A greasy protein surface poses an awkward chemical problem: nonpolar side chains have little directional preference, so a partner must recognize them largely by shape. This site on a flavin reductase from Spirochaetota combined a hydrophobic helix face with a strand edge, whose backbone offered more directional hydrogen bonds. The starting design was a 76-residue minibinder. Every structure here, and every gain, loss or tie, was a computational estimate rather than a measurement.

Target: MSNITKDQLNRAVFEILNVMPGPGLLMLTGSDAEKENLITIGWLQFGIVWGEPTVNVFVRQSRYSYELLQKYDEFTINLLPVPTFNDVLSKCASSSGSYTNKFKDTNLTKVKSKIVNCSSIQEASMVLECKIIFKHDVSINELSDIIVNKFYTDGDYHQIITAKIINIKEK

Starting binder: GDDAVSEFTLTFVIPGDGIDGDDEPTTYEVVFTSRNGEWDKDSPEWQAQLARLRDVLELFWDAYERERRALEALAR

Modelled complex:
Amino acid sequence: MSNITKDQLNRAVFEILNVMPGPGLLMLTGSDAEKENLITIGWLQFGIVWGEPTVNVFVRQSRYSYELLQKYDEFTINLLPVPTFNDVLSKCASSSGSYTNKFKDTNLTKVKSKIVNCSSIQEASMVLECKIIFKHDVSINELSDIIVNKFYTDGDYHQIITAKIINIKEK
Amino acid sequence: GDDAVSEFTLTFVIPGDGIDGDDEPTTYEVVFTSRNGEWDKDSPEWQAQLARLRDVLELFWDAYERERRALEALAR
Repeated sequence: MSNITKDQLNRAVFEILNVMPGPGLLMLTGSDAEKENLITIGWLQFGIVWGEPTVNVFVRQSRYSYELLQKYDEFTINLLPVPTFNDVLSKCASSSGSYTNKFKDTNLTKVKSKIVNCSSIQEASMVLECKIIFKHDVSINELSDIIVNKFYTDGDYHQIITAKIINIKEK
Repeated sequence: GDDAVSEFTLTFVIPGDGIDGDDEPTTYEVVFTSRNGEWDKDSPEWQAQLARLRDVLELFWDAYERERRALEALAR
């Protein structure tokens, strides 16, 4: 069961607006003991599903974080203040993380998360610690033609991931 | 390639309360738009969406509290 409070959730949602609508939010997944990766995400949904406060995130199937999400079931969403971190967010939106140099290229500092096993980013103003409860690979047959033509001309569909928000870490 | 998110949507799926047979969840969308990385956070449209967001968060939390209380009563 989630330990978050009303005030924590409200502050996190409003802080998302402070870091958005820049290049996006910084998602970290993997395992600190093995391999972790960063991607910038721009779409986020909140819900109450299966009795829990949840987020949905969308990760393109071509991204290295997609591979990690098939193995690990936790991630953090790291809210980085703009414009200070615009270059970092841009780099994490466009570059592959199949080699481990994103942390060196961005000078971001990994720190231990409070509840989840994957890392958080020290420079973030807030961190959502998330545990995956549902994953679905989107396919062309599930999309309207307008959406395919606008977002998927390259055939690189998203995975939709529903995760419960189990902790919110504030700076 | 990363010049801007053209639209950012916060979506809240809020369960019905079951009163008068209303079991269907309601989806609320709060939408913020940019163009080429420019945001007009002082605009009336942006401010209206902030006000809508505050209202939606109250509905969201009230629904979560209702579900939490119901689960606690069943676990008693």

The binder's first strand paired with the target's at Phe46 and Ile48, while its helix lay against the target's Lys6 to Phe14. Each variant was compared with the working design, the best one up to that point.

What p.Phe12Ile + p.Tyr64Ile did, basically, was cut predicted binding sharply. The binder's Phe12 had rested on the target's Val13 and Phe46, and its Tyr64 on Ile48 and Pro53. The variant had no reliable pose. Isoleucine may have lacked the breadth of either ring, though the paired swaps could not be judged separately.

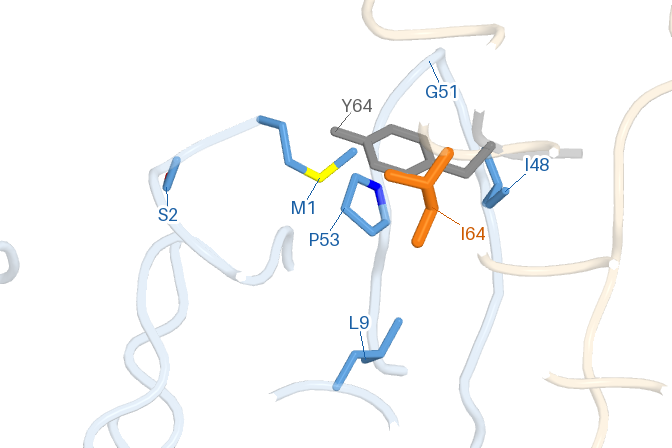
The p.Tyr64Ile swap near target Leu9, Ile48 and Pro53, with the old side chain gray, the new one orange and target residues blue. Throughout, dashed lines are the polar contacts of just the one model drawn; a bond that most other predictions lack is treated as absent in the text.

With p.Phe32Met, the binder might well have bound less avidly, according to the prediction. Phe32, on the binder's second strand, had covered the target's Leu17, and with methionine the complex could not be modelled with confidence. This lone swap suggested that a rigid ring suited the spot better than a flexible chain.

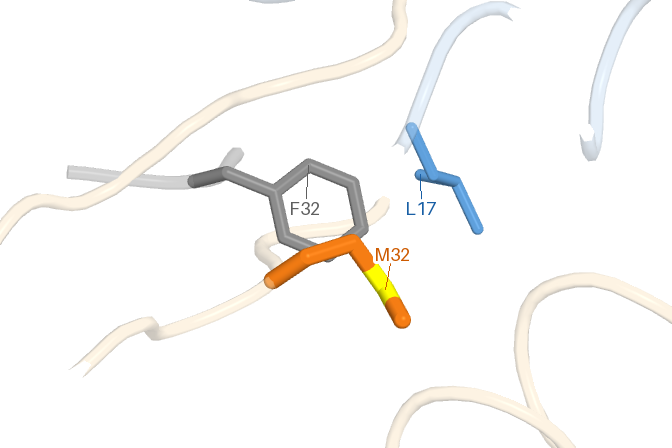
The p.Phe32Met swap beside target Leu17.

Flag on p.Leu10Phe: possibly no real change in predicted affinity. The binder's Leu10, on the first strand, had only grazed the target's Val13, Leu17 and Phe46. Phenylalanine settled against these and Ile16, while binder Phe8 reached target Pro21. The extra contact brought no clear benefit, so leucine stayed.

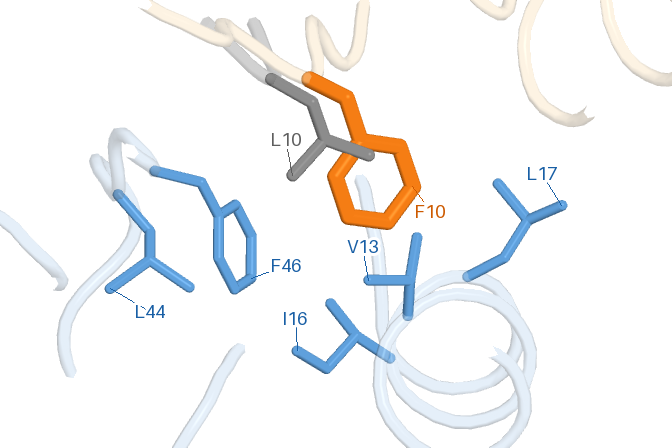
The p.Leu10Phe swap among target Val13, Ile16, Leu17 and Phe46.

The p.Trp39Tyr variant was predicted to leave the binder better able to bind. Trp39, in a binder loop, had leaned on the target's Pro21. Tyrosine instead hydrogen-bonded to the backbone of target Met20, and binder Phe8 picked up Pro21. A smaller ring tipped with a hydroxyl plausibly suited the exposed backbone where the target's helix ended. This became the working design.

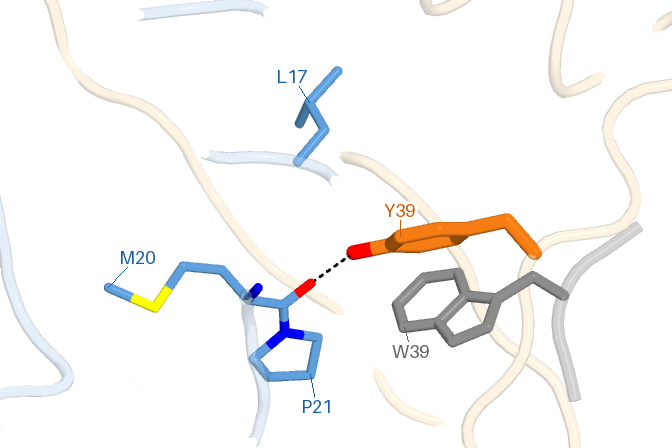
The p.Trp39Tyr swap near target Leu17, Met20 and Pro21, with the old binder laid onto the new pose.

If the binder took on p.Leu57Phe + p.Phe60Leu, its engagement was expected to be badly impaired. On the binder's helix, Leu57 had met the target's Asn10, Val13 and Phe14, while Phe60 had bridged Leu9, Phe46, Gly47, Ile48 and Pro53. No convincing pose emerged. The exchange preserved composition, but may have crowded one spot and underfilled the other.

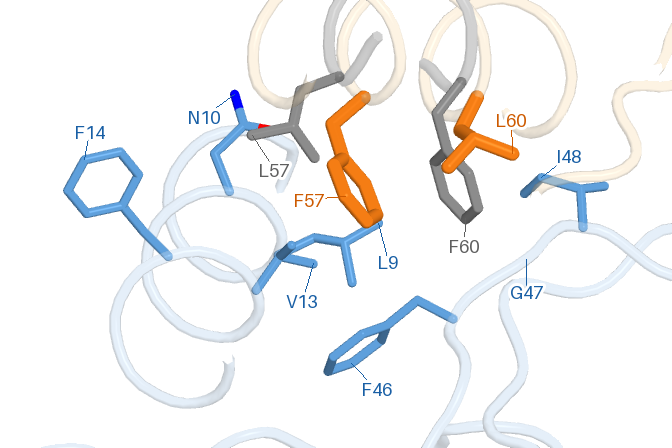
The p.Leu57Phe + p.Phe60Leu swaps near target Leu9, Val13, Phe14 and Phe46.

What p.Phe8Met + p.Arg54Tyr did was greatly reduce modelled binding. The binder's Phe8 had spanned the target's Ile16, Leu17, Met20 and Pro21, whereas its Arg54 had just brushed Phe14. The variant's placement was uncertain. Either losing the ring on the strand or adding one on the helix could have been responsible.

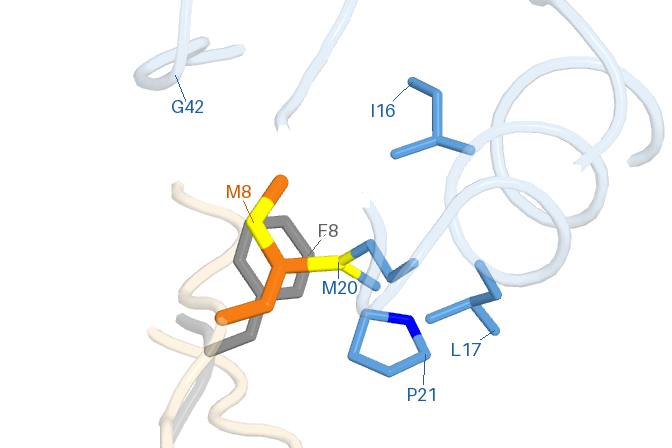
The p.Phe8Met swap near target Ile16, Leu17, Met20 and Pro21.

With p.Leu57Met + p.Phe60Ser, the binder was expected to bind far less avidly, and it again lacked a dependable pose. Small, polar serine could hardly have filled the space that binder Phe60 occupied between the target's helix and strand. Still, the methionine at binder position 57, where leucine had touched target Val13 and Phe14, might also have contributed.

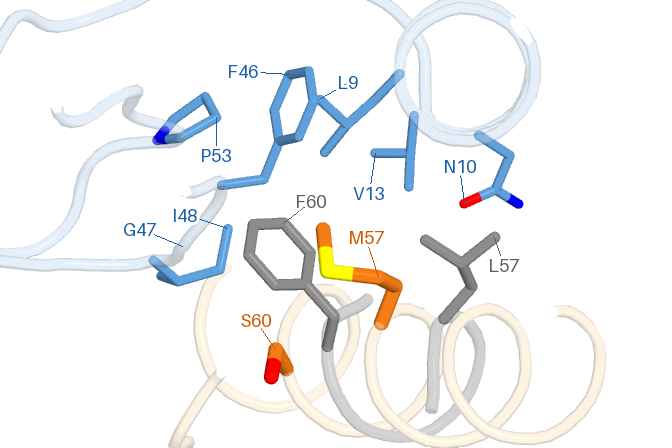
The p.Leu57Met + p.Phe60Ser swaps near target Leu9, Val13, Phe46 and Ile48.

Flag on p.Trp61Phe + p.Tyr64Phe: a large predicted affinity loss. At binder position 61, the smaller ring kept the target's Lys6 and Leu9 but traded Thr5 for Asn10. At 64, it kept Pro53 but traded Ile48 for Leu9. Meanwhile, binder Leu57 lost target Asn10, and binder Phe60 lost Leu9 and Pro53. Two conservative swaps had apparently unsettled their neighbors along the helix.

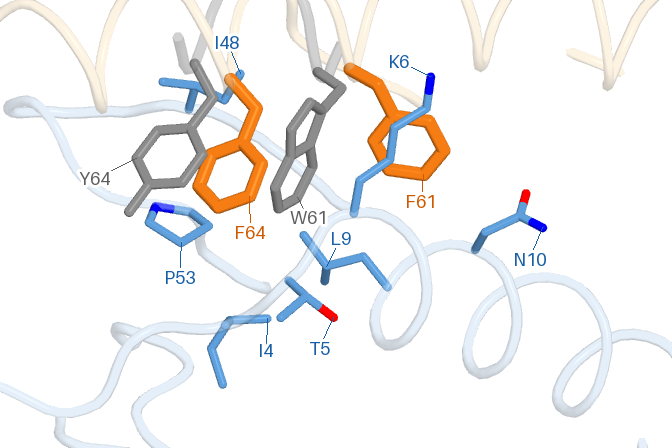
The p.Trp61Phe + p.Tyr64Phe swaps near target Thr5, Lys6, Leu9, Ile48 and Pro53.

The p.Phe8Glu + p.Leu50Ala variant was computed to leave the binder better able to bind. The binder's Glu8 kept the target's Met20 and Pro21 but gave up Ile16 and Leu17, and Ala50, on the binder's helix, still touched Phe14. Binder Leu10 now met target Leu17 and Met20, and binder Ser34 met Pro21, although Tyr39 lost its hydrogen bond. Neighbors may have compensated for the missing ring, but the contacts did not clearly explain the gain. Both swaps joined the working design.

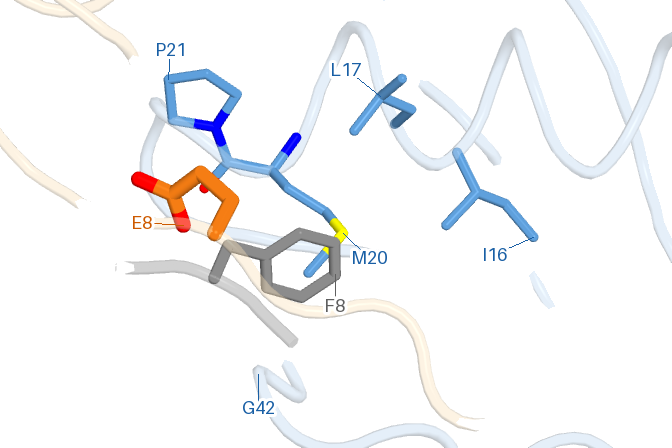
The p.Phe8Glu swap near target Ile16, Leu17, Met20 and Pro21.

If the binder took on p.Val13Thr + p.Ile14Met, its predicted engagement fell steeply, with no trustworthy pose. The binder's Val13 had paired through its backbone with the target's Phe46 and Ile48, while its Ile14 had no consistent target contact. Threonine retained those backbone groups, so the lost isoleucine's support of the binder's own fold was one possible cause.

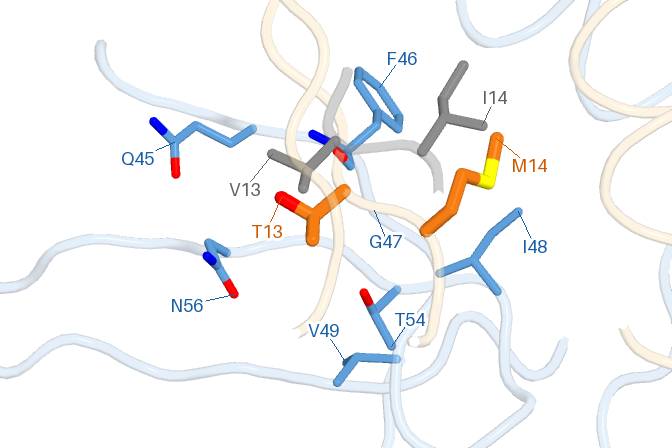
The p.Val13Thr + p.Ile14Met swaps near target Phe46, Gly47 and Ile48, with the variant laid onto the earlier pose.

What p.Leu10Arg + p.Lys41Arg did, basically, was weaken predicted binding severely. The binder's Leu10 had lain against the target's Leu17 and Met20, and its loop residue Lys41 had hydrogen-bonded to Asn18. No firm pose remained. Burying a charge where leucine and phenylalanine had both been tolerated seemed the likelier problem, though neither swap was tested alone.

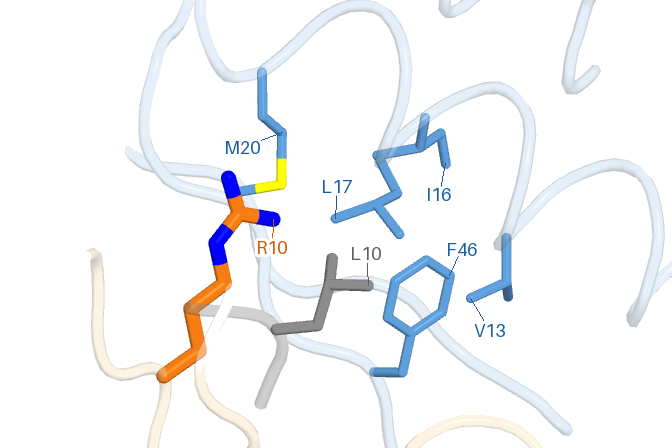
The p.Leu10Arg swap near target Val13, Leu17, Met20 and Phe46, with the variant laid onto the earlier pose.

With p.Thr11Asn + p.Trp46Val, the model suggested much less avid binding and could not place the binder securely. The binder's Thr11 had touched the target's Gln45 and paired with the Phe46 backbone, while the binder's helical Trp46 made no lasting target contact. Asparagine favors strands less than threonine does, and removing tryptophan might have hollowed out the binder itself.

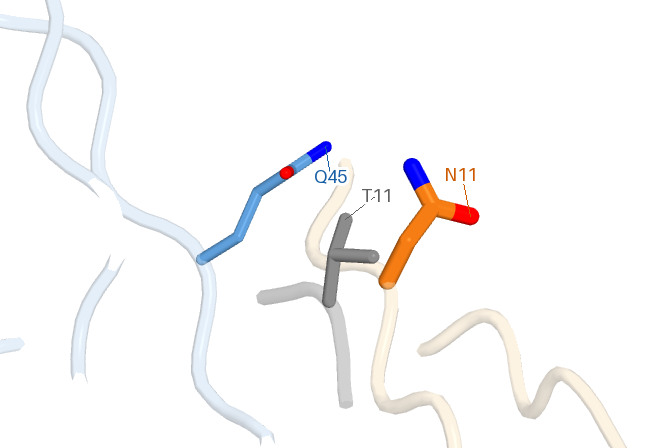
The p.Thr11Asn swap beside target Gln45, with the variant laid onto the earlier pose.

Flag on p.Leu53Trp + p.Trp61Phe: a major drop in computed affinity, and an unresolved pose. The binder's Leu53 had fitted against the target's Val13 and Phe14, where tryptophan may have been too bulky. Its Trp61 had covered target Ile4, Thr5, Lys6 and Leu9. Both variants carrying Phe61 fared badly, which cast suspicion on the smaller ring without isolating it.

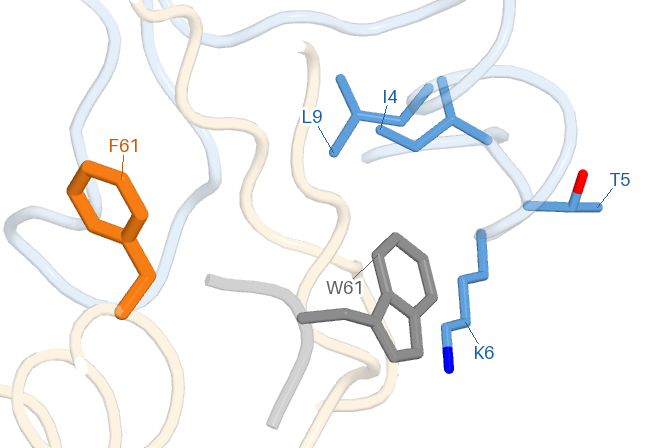
The p.Trp61Phe swap near target Ile4, Thr5, Lys6 and Leu9, with the variant laid onto the earlier pose.

The p.Phe12Val + p.Val13Tyr variant was predicted to leave the binder far less able to bind. Neither the grip of binder Phe12 on the target's Val13 and Phe46 nor the adjacent strand pairing could be confidently recovered. As with isoleucine earlier, a branched aliphatic residue at 12 accompanied a large loss, though tyrosine could have added its own strain.

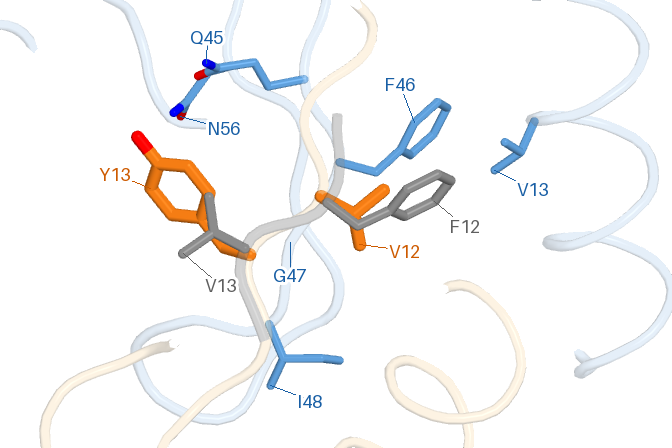
The p.Phe12Val + p.Val13Tyr swaps near target Val13, Phe46 and Ile48.

If the binder took on p.Arg54Gln + p.Glu58Ala, its engagement was expected to suffer greatly. The binder's Arg54 had lain against the target's Phe14, and its Glu58 had formed a salt bridge with Lys6. The variant had no well-defined pose. Alanine could not pair with lysine, so charged residues at the rim may have helped position the helix.

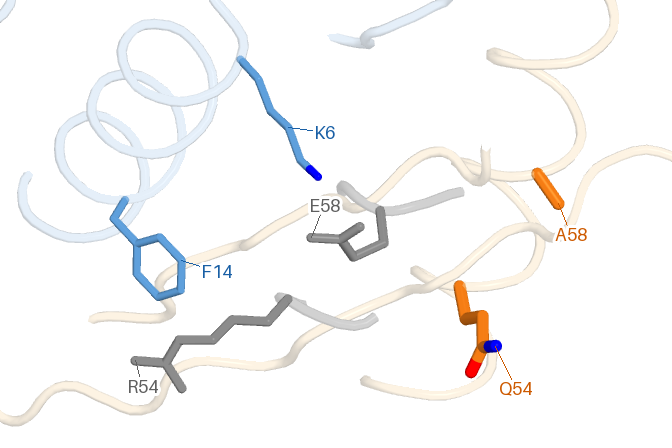
The p.Arg54Gln + p.Glu58Ala swaps near target Lys6 and Phe14, with the variant laid onto the earlier pose.

What p.Glu8Arg + p.Val13Lys did was reduce predicted binding. The binder's Arg8 stayed on the target's Met20, lost Pro21 and hydrogen-bonded to the backbone of Met20 and Gly22. Binder Lys13 preserved the pairing with target Phe46 and Ile48. The contacts left the decline largely unexplained, and the new hydrogen bonds were evidently not enough to prevent it.

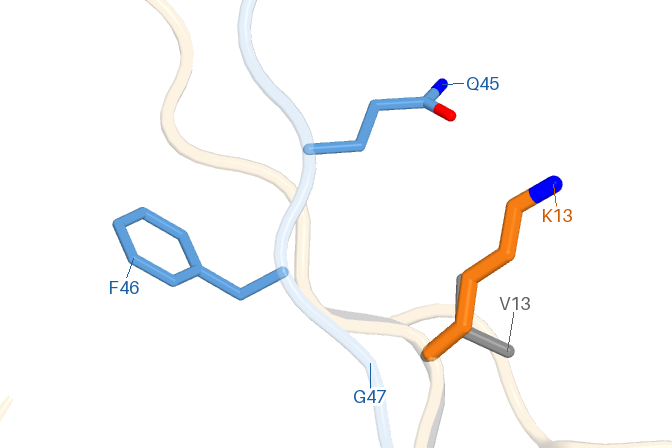
The p.Val13Lys swap near target Gln45, Phe46 and Gly47.

With p.Glu8Phe + p.Ser34Ile, the binder might well have bound more avidly, going by the prediction. The restored binder Phe8 regained the target's Ile16 and Leu17 and kept Met20, while letting go of Pro21. Binder Leu10 lost target Leu17 and Met20. On the binder's second strand, Ile34 touched target Pro21 as serine had, but with a greasier side chain. Together, the swaps plausibly covered this nonpolar patch better, and both were kept.

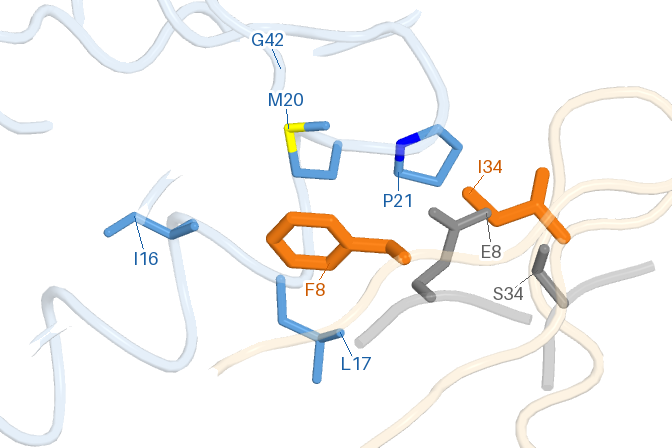
The p.Glu8Phe + p.Ser34Ile swaps near target Ile16, Leu17, Met20 and Pro21.

That variant was the best overall, with a confidently modelled interface and much better predicted binding than the start. Its net changes were p.Ser34Ile + p.Trp39Tyr + p.Leu50Ala. In this model, binder Tyr39 touched the target's Leu17 and Pro21 and hydrogen-bonded to the Leu17 backbone.

Final binder: GDDAVSEFTLTFVIPGDGIDGDDEPTTYEVVFTIRNGEYDKDSPEWQAQAARLRDVLELFWDAYERERRALEALAR

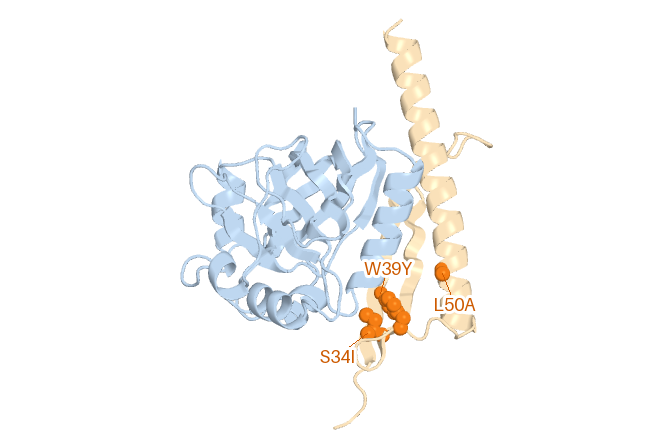
The final complex, with the target pale blue, the binder pale orange and side chains that differ from the start as orange spheres.

For this target, the predictions favored a binder strand paired through positions 11 and 13 with the target's Phe46 and Ile48, surrounded by fitted hydrophobic side chains. The best design held rings at 12, 32, 60, 61 and 64, leucines at 53 and 57 against target Val13 and Phe14, and Arg54 and Glu58 at the rim. Near target Leu17 to Pro21, the predictions favored binder Tyr39 and the combination of Phe8 with Ile34, while position 50 could be small.

They argued against shrinking the central rings, enlarging those helix leucines, putting charge at binder position 10 or removing the partner of target Lys6. Only the preferences for Tyr39 over tryptophan and Phe32 over methionine rested on single swaps; the rest were inferred from pairs.